The surface this binder covers is mostly beta strand and loop, with exposed aromatic side chains, arginines, and glycines that leave the backbone accessible. It belongs to a nuclear transport factor 2 family protein from Actinomycetes, possibly one domain of a longer chain.

Target sequence: MTSDADAAGVRSAYGRYLAAMRAGDRAALDALLADDSTLTHISGYEQPKAGWLAEMGQGQFVYHSVDEAGEPVIDVAGDMATLRGRIVTDASVYGGRNRWRLAFVQTWRRTGDRWLLAGAVAHTW

The binder is a helical miniprotein of 94 residues that meets this surface mainly through its second and fourth helices.

Starting sequence: DIAEAFLERAREFLEEHGDNPEDEAFDDFEQLFGAIFISIIMAKISGDRRRARRILREAEEIFEEILRRNRSRDPARMRRFYDENMRIIREFLR

A model of the two together, with the target as the first chain:
Amino acid sequence: MTSDADAAGVRSAYGRYLAAMRAGDRAALDALLADDSTLTHISGYEQPKAGWLAEMGQGQFVYHSVDEAGEPVIDVAGDMATLRGRIVTDASVYGGRNRWRLAFVQTWRRTGDRWLLAGAVAHTW
Amino acid sequence: DIAEAFLERAREFLEEHGDNPEDEAFDDFEQLFGAIFISIIMAKISGDRRRARRILREAEEIFEEILRRNRSRDPARMRRFYDENMRIIREFLR
Repeated sequence: MTSDADAAGVRSAYGRYLAAMRAGDRAALDALLADDSTLTHISGYEQPKAGWLAEMGQGQFVYHSVDEAGEPVIDVAGDMATLRGRIVTDASVYGGRNRWRLAFVQTWRRTGDRWLLAGAVAHTW
Repeated sequence: DIAEAFLERAREFLEEHGDNPEDEAFDDFEQLFGAIFISIIMAKISGDRRRARRILREAEEIFEEILRRNRSRDPARMRRFYDENMRIIREFLR
């Protein structure tokens, strides 16, 4: 059973996640990501949270802009939620700067009063 | 193989747009190039330098032909984007 309050909580966490990406705010990202979370890049590379944050600190992932493309679709089931969202991002990845149209399928997990990102898979659109 | 899929889509781009890409086509060109760029980087990082160089060689053939045929309003835009990023890839693979 999906509740409006839960979906709003996930929506809010997603907004903070995108803002933290845009700002390069690793502390904020660390607080929003579950410790066991992974990001599967469009290449198929499954990158652990620690790896992504470390490489961000090394300048290998720089998100110069992050803009939402449409509203995300959020489905809540108990303590889990799936978010399907799209962004356009101007990002430098390993030194190559590119404008990306990315579609995410994200799993969010309730932990106490917060929602943490447990995993994400990115595709191009 | 995800890298092969991106290379095939670049070949399809050449067949569809090579002579007269519109502004919308540039966004597709940029994203396809970026996807291949990332595939090359990941191959190198995973220790498969031979695979990285093979993907680079195949990409160069396709994209150089796209650039050669380009009759868009601002063909230098694609060339500048490509040249800058190819310099980065070649340096990374050195």

All structures and effects on binding here are computed estimates, and none has been tested by experiment. Mutations are always in the binder. Each variant is made from, and compared with, the working design, meaning the best one so far.

Problem. What does M42P, in helix 2, do to the starting design?

Solution. The variant ranks lower. Binder M42 lies against target Y45 and Y94, whereas proline only grazes Y45. Binder F37 and F92 move onto target Y94, but binder I45 leaves it. Proline lacks methionine's reach and disrupts helical hydrogen bonding, either of which could explain the loss.

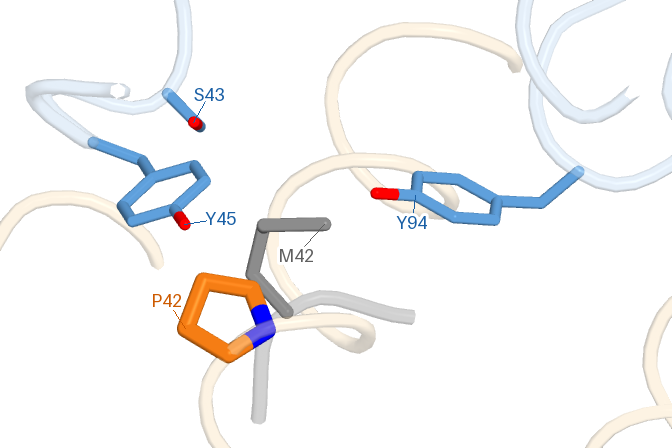
M42P near target S43, Y45 and Y94, with the old side chain in gray, the new one in orange and target residues in blue. Each close-up shows one of several predicted models, with close polar atoms joined by dashes; a bond that most other predictions lack is treated as absent in the text.

Problem. How does Q31D+I88H, in helices 2 and 4, fare?

Solution. It is far less likely to bind, by the model, which finds no reliable placement for it. Originally, binder Q31 rests against target W100, R101 and T124 and hydrogen-bonds to the backbone of R101 and W125, while binder I88 covers target G95. Aspartate is shorter and cannot donate hydrogen bonds, and histidine is more polar than isoleucine. Either change could be responsible.

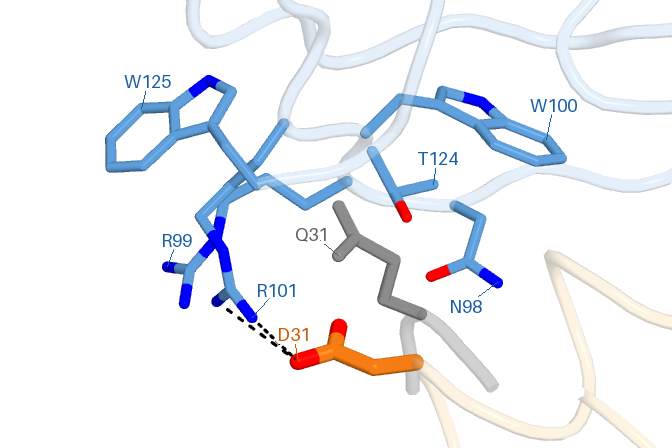
Q31D with target W100, R101, T124 and W125.

Problem. What follows from E30W+I45Y, both in helix 2?

Solution. The modelled interface deteriorates. Binder E30 lies along target R99 and hydrogen-bonds to its backbone. Tryptophan loses that contact, keeping only the main-chain bond to target N98. The new tyrosine at binder position 45 meets target Y94, as isoleucine does. Losing an acid beside an arginine is a plausible cost, though the mutations are not separated.

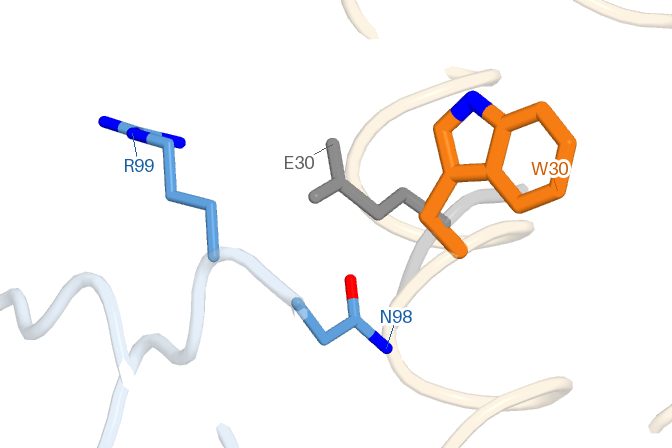
E30W beside target N98 and R99.

Problem. How does Q31R+A35L, in helix 2, compare?

Solution. This is a large predicted loss. Binder L35 reaches target I42 and T124, where alanine only skims I42 and W100. Binder R31 keeps the bond to the target W125 backbone, but loses the one to R101 and puts a positive charge near that arginine. The salt bridges from binder D27 and D28 to target R99 and R101 disappear, as does binder I88's contact with target G95. Repulsion may contribute, although the bulkier leucine could also shift the helix.

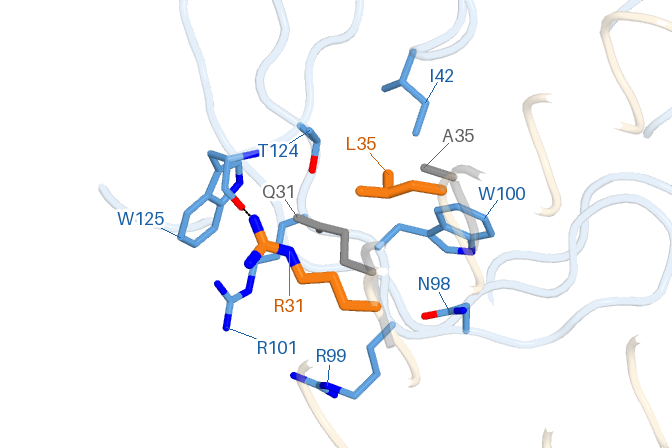
Q31R+A35L with target I42, R101, T124 and W125.

Problem. What happens with Q31H alone?

Solution. The variant is a poorer predicted binder. Histidine still touches target R101 and T124 and hydrogen-bonds to R101, but gives up glutamine's contact with W100 and its bonds to the target backbone. Binder E30 also loses its bond to target N98, and new contacts from binder I38 and M42 to target H41, I42 and S43 do not compensate. A flexible amide, able both to donate and to accept hydrogen bonds, seems to suit this exposed backbone best.

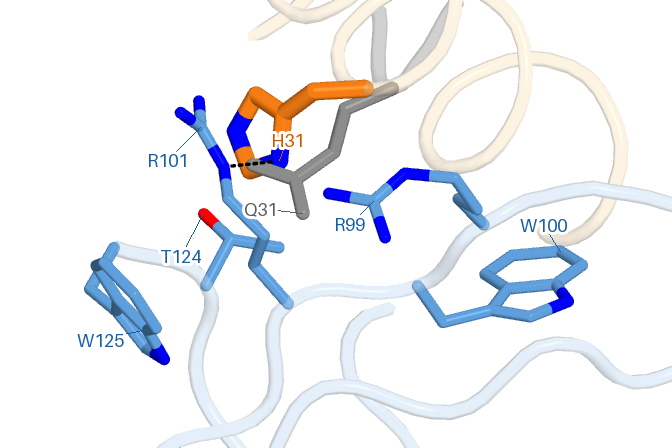
Q31H among target W100, R101, T124 and W125.

Problem. What is the effect of D27A, in helix 2?

Solution. The ranking is essentially unchanged, and the starting design remains the working design. Binder D27 forms a salt bridge with target R99, while alanine merely brushes R101. The bridge appears dispensable, perhaps because water competes well for exposed charges.

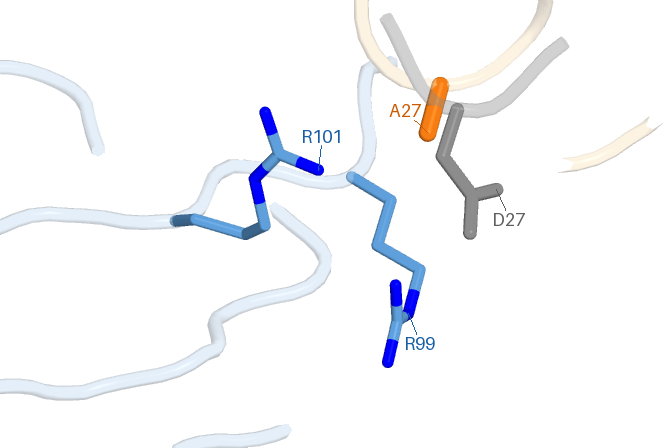
D27A near target R99 and R101.

Problem. How does N85L, in helix 4, fare?

Solution. The modelled interface improves, and N85L enters the working design. Asparagine makes only glancing contact with target G96 and R97, whereas leucine settles against G96. Glycine has no side chain, so a nonpolar group can lie directly on its backbone. Leucine also favors helices more than asparagine does, which may help.

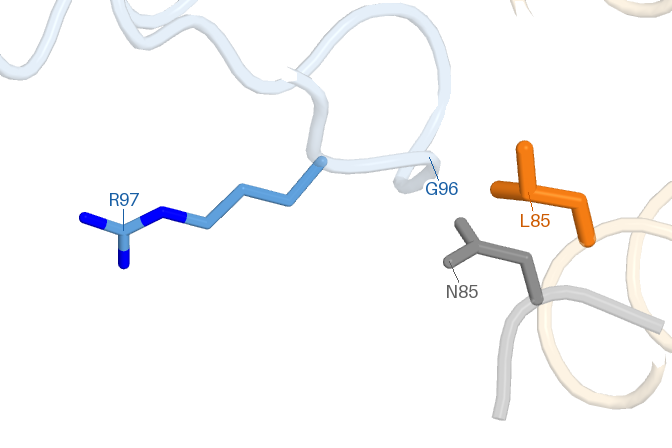
N85L beside target G96 and R97.

Problem. What does F37Y+R73E, in helix 2 and a loop, do?

Solution. This variant ranks higher, and both mutations are carried forward. Binder F37 rests on target G96. Tyrosine keeps that contact and adds hydrogen bonds to the backbone of target V93, Y94 and G96. Binder I38 also gains target I42, and binder I45 and S46 gain target Y45. Neither residue at binder position 73 makes lasting contact with the target. The new hydroxyl is the likelier explanation, but an indirect effect of R73E cannot be excluded.

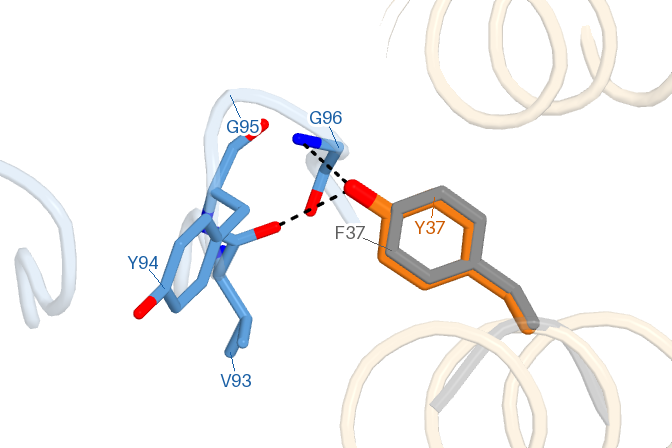
F37Y with target V93, Y94, G95 and G96.

Problem. What comes of G34W+M42L, in helix 2?

Solution. The result is a much poorer predicted binder. Binder G34 sits just within reach of target N98 and W100, and tryptophan contacts both, along with G96, and hydrogen-bonds to N98. Binder M42 by now spans target H41, S43, Y45 and F61, while leucine meets only Y45 and Y94. Despite new contacts from helix 1, binder Y37 loses its bonds to target V93 and G96, and binder E30 its bond to target N98. The large ring may wedge the helix out of position, though leucine could share the blame.

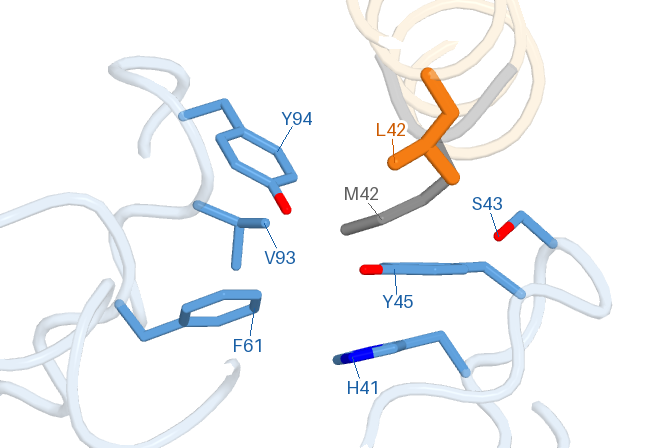
M42L among target H41, S43, Y45, F61 and Y94.

Problem. What happens when L85N restores the original residue?

Solution. The variant ranks far lower. Leucine's firm contact with target G96 gives way to a faint one with G96 and R97. Farther away, binder M42 loses target F61, and binder I45 and S46 lose target Y45. This single mutation confirms leucine's value in the model and suggests that it helps seat helix 2 as well.

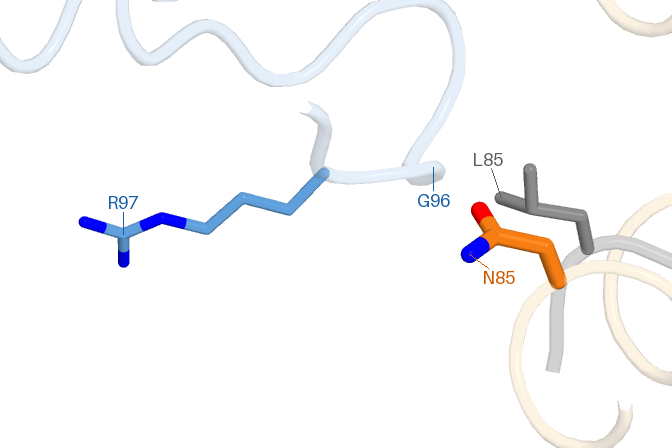
L85N next to target G96 and R97.

Problem. How does Y37R+I38G compare with the working design?

Solution. The modelled interface deteriorates sharply. Arginine keeps tyrosine's bonds to the backbone of target V93 and Y94 but no longer engages G96. Binder I38 fills the space by target I42, V93 and W100, whereas glycine scarcely reaches S43. Binder I45 and S46 also leave target Y45. The remaining hydrogen bonds seem insufficient once this nonpolar contact is gone, and glycine may weaken the helix too.

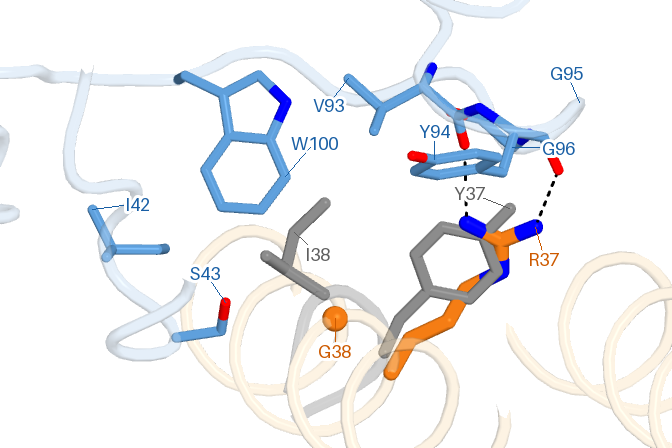
Y37R+I38G with target I42, V93, Y94, G96 and W100.

Problem. What about Y37L+I38V at the same positions?

Solution. The predicted loss is large. Leucine cannot make tyrosine's hydrogen bonds and holds no consistent contact with the target. Valine retains target W100 but falls short of I42 and V93. Binder M42 shifts from target H41, S43 and F61 toward Y94. Both new residues are hydrophobic, so this patch probably also demands the right reach and polar groups.

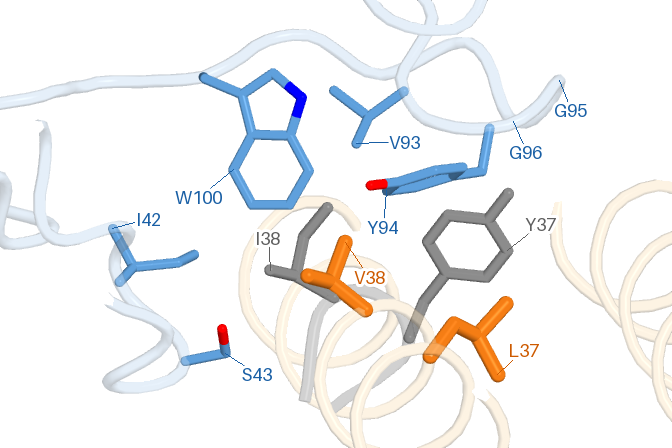
Y37L+I38V with target I42, V93, Y94, G96 and W100.

Problem. How does E30D+G34R fare?

Solution. By the model, it is much less likely to bind, and no dependable bound arrangement emerges. In the working design, binder E30 bonds through its backbone to target N98, and binder G34 lies near target N98 and W100. Arginine may be too bulky there, as suspected for tryptophan, but without a trustworthy structure the contacts cannot settle the cause.

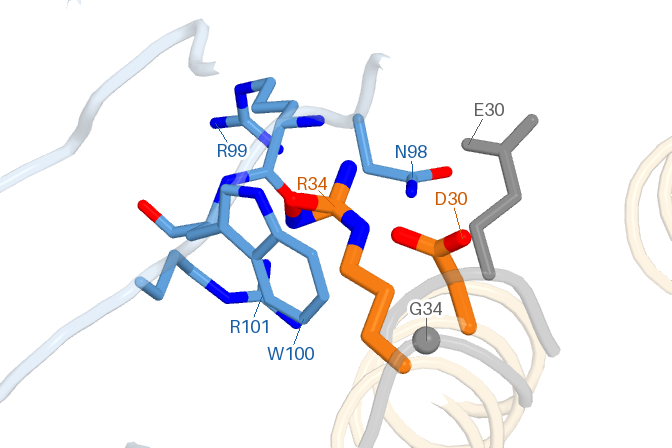
E30D+G34R near target N98, R99, W100 and R101.

Problem. What is the effect of Y37F+M42Q?

Solution. It ranks lower. Phenylalanine stays on target G96 but, without the hydroxyl, loses the bonds to the target backbone. Glutamine keeps methionine's contacts with target H41 and Y45 and hydrogen-bonds to S43 and Y94, yet loses F61. Binder I38 leaves target I42, and binder I45 and S46 leave target Y45, undoing the contacts gained with F37Y+R73E. This fits a role for the hydroxyl without isolating it.

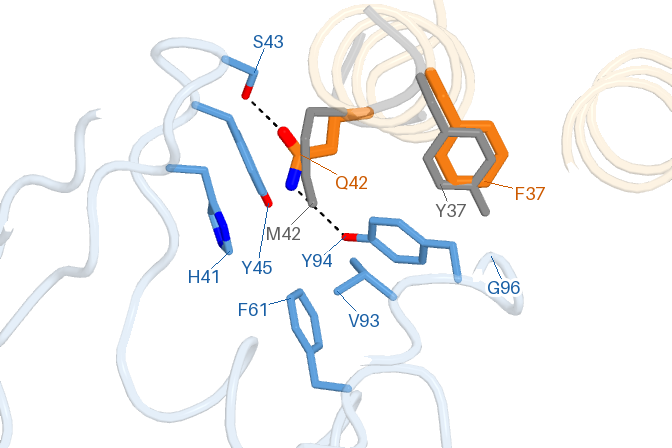
Y37F+M42Q with target H41, S43, Y45, F61, Y94 and G96.

Problem. What does Y37L+F81N, in helices 2 and 4, do?

Solution. The variant is a far poorer predicted binder. Leucine again loses tyrosine's hold on target V93, Y94 and G96. Binder F81 lies against target N98, whereas asparagine only brushes R97 and N98. Binder E30 also loses its bond to target N98, and binder I38 and M42 lose target I42 and H41, respectively. Removing either aromatic ring could loosen the fit.

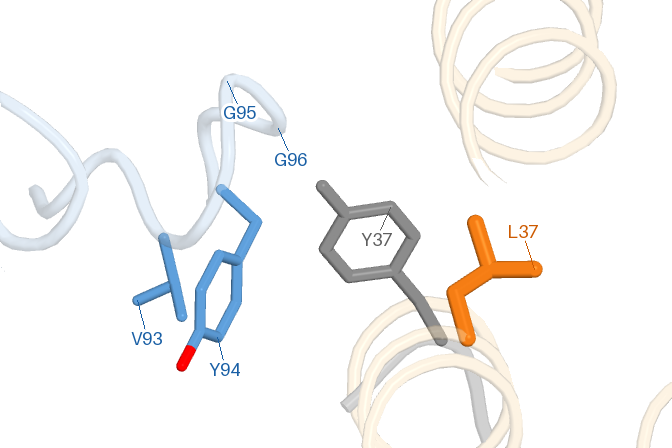
Y37L beside target V93, Y94, G95 and G96.

Problem. How does I45V, in helix 2, compare?

Solution. There is no clear predicted gain or loss, and the working design keeps isoleucine. Both side chains touch target Y45 and Y94, while binder M42 trades target H41 for Y94. The smaller branched side chain apparently covers these rings well enough.

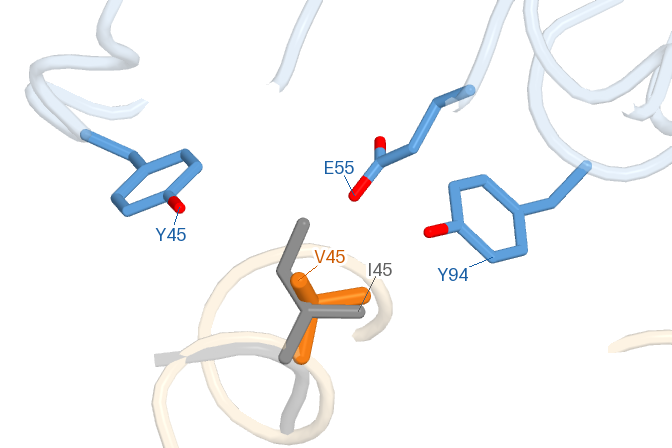
I45V with target Y45, E55 and Y94.

Problem. What follows from I41F, in helix 2?

Solution. The variant ranks much lower. Phenylalanine contacts target Y94 just as isoleucine does, so the differences lie nearby. Binder Y37 loses its bond to target V93, binder I38 loses target I42, and binder M42 moves from target H41 to Y94. The larger ring probably disturbs how its neighbors sit.

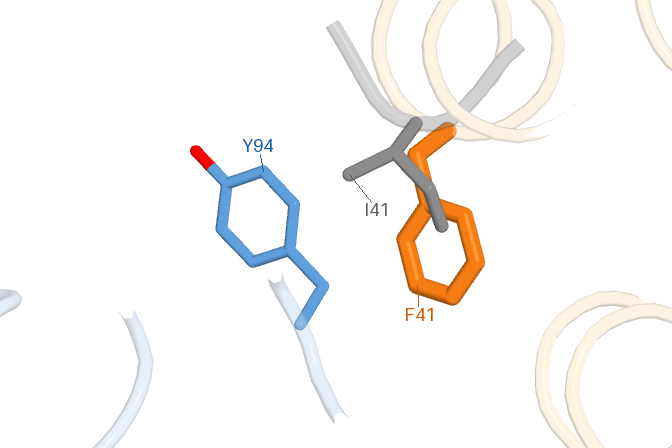
I41F against target Y94.

The best design overall carries F37Y+R73E+N85L. It ranks far above the starting design, and its interface is modelled with confidence.

Final sequence: DIAEAFLERAREFLEEHGDNPEDEAFDDFEQLFGAIYISIIMAKISGDRRRARRILREAEEIFEEILRRNRSEDPARMRRFYDELMRIIREFLR

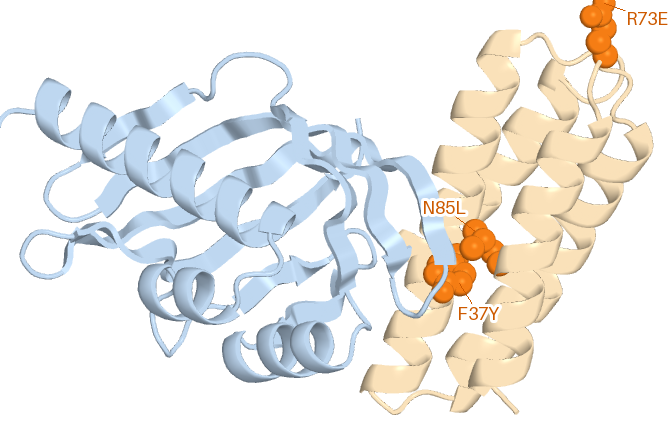
The whole final complex, with the target in pale blue, the binder in pale orange and side chains that differ from the start as orange spheres.

The predictions favor a binder that grips the target's V93 to G96 turn from both helices. Helix 2 supplies a tyrosine at position 37 to bond to its backbone and a compact isoleucine at 41 against target Y94. Helix 4 supplies leucine at 85 on target G96, supported by binder F81, I88 and F92, whose individual contributions are untested.

On one side, the models favor glutamine at binder position 31, bonding to the target backbone around R101. On the other, they favor nonpolar side chains: isoleucine at 38 against target I42, V93 and W100, methionine at 42 reaching target Y45 and F61, and isoleucine or valine at 45. The salt bridge from binder position 27 appears optional.

The predictions argue against histidine at binder position 31, phenylalanine at 41, proline at 42 and asparagine at 85. Less certainly, because the evidence comes from paired mutations, they also disfavor charge at 31, bulk at 34, replacing the tyrosine at 37 and shortening the side chain at 38.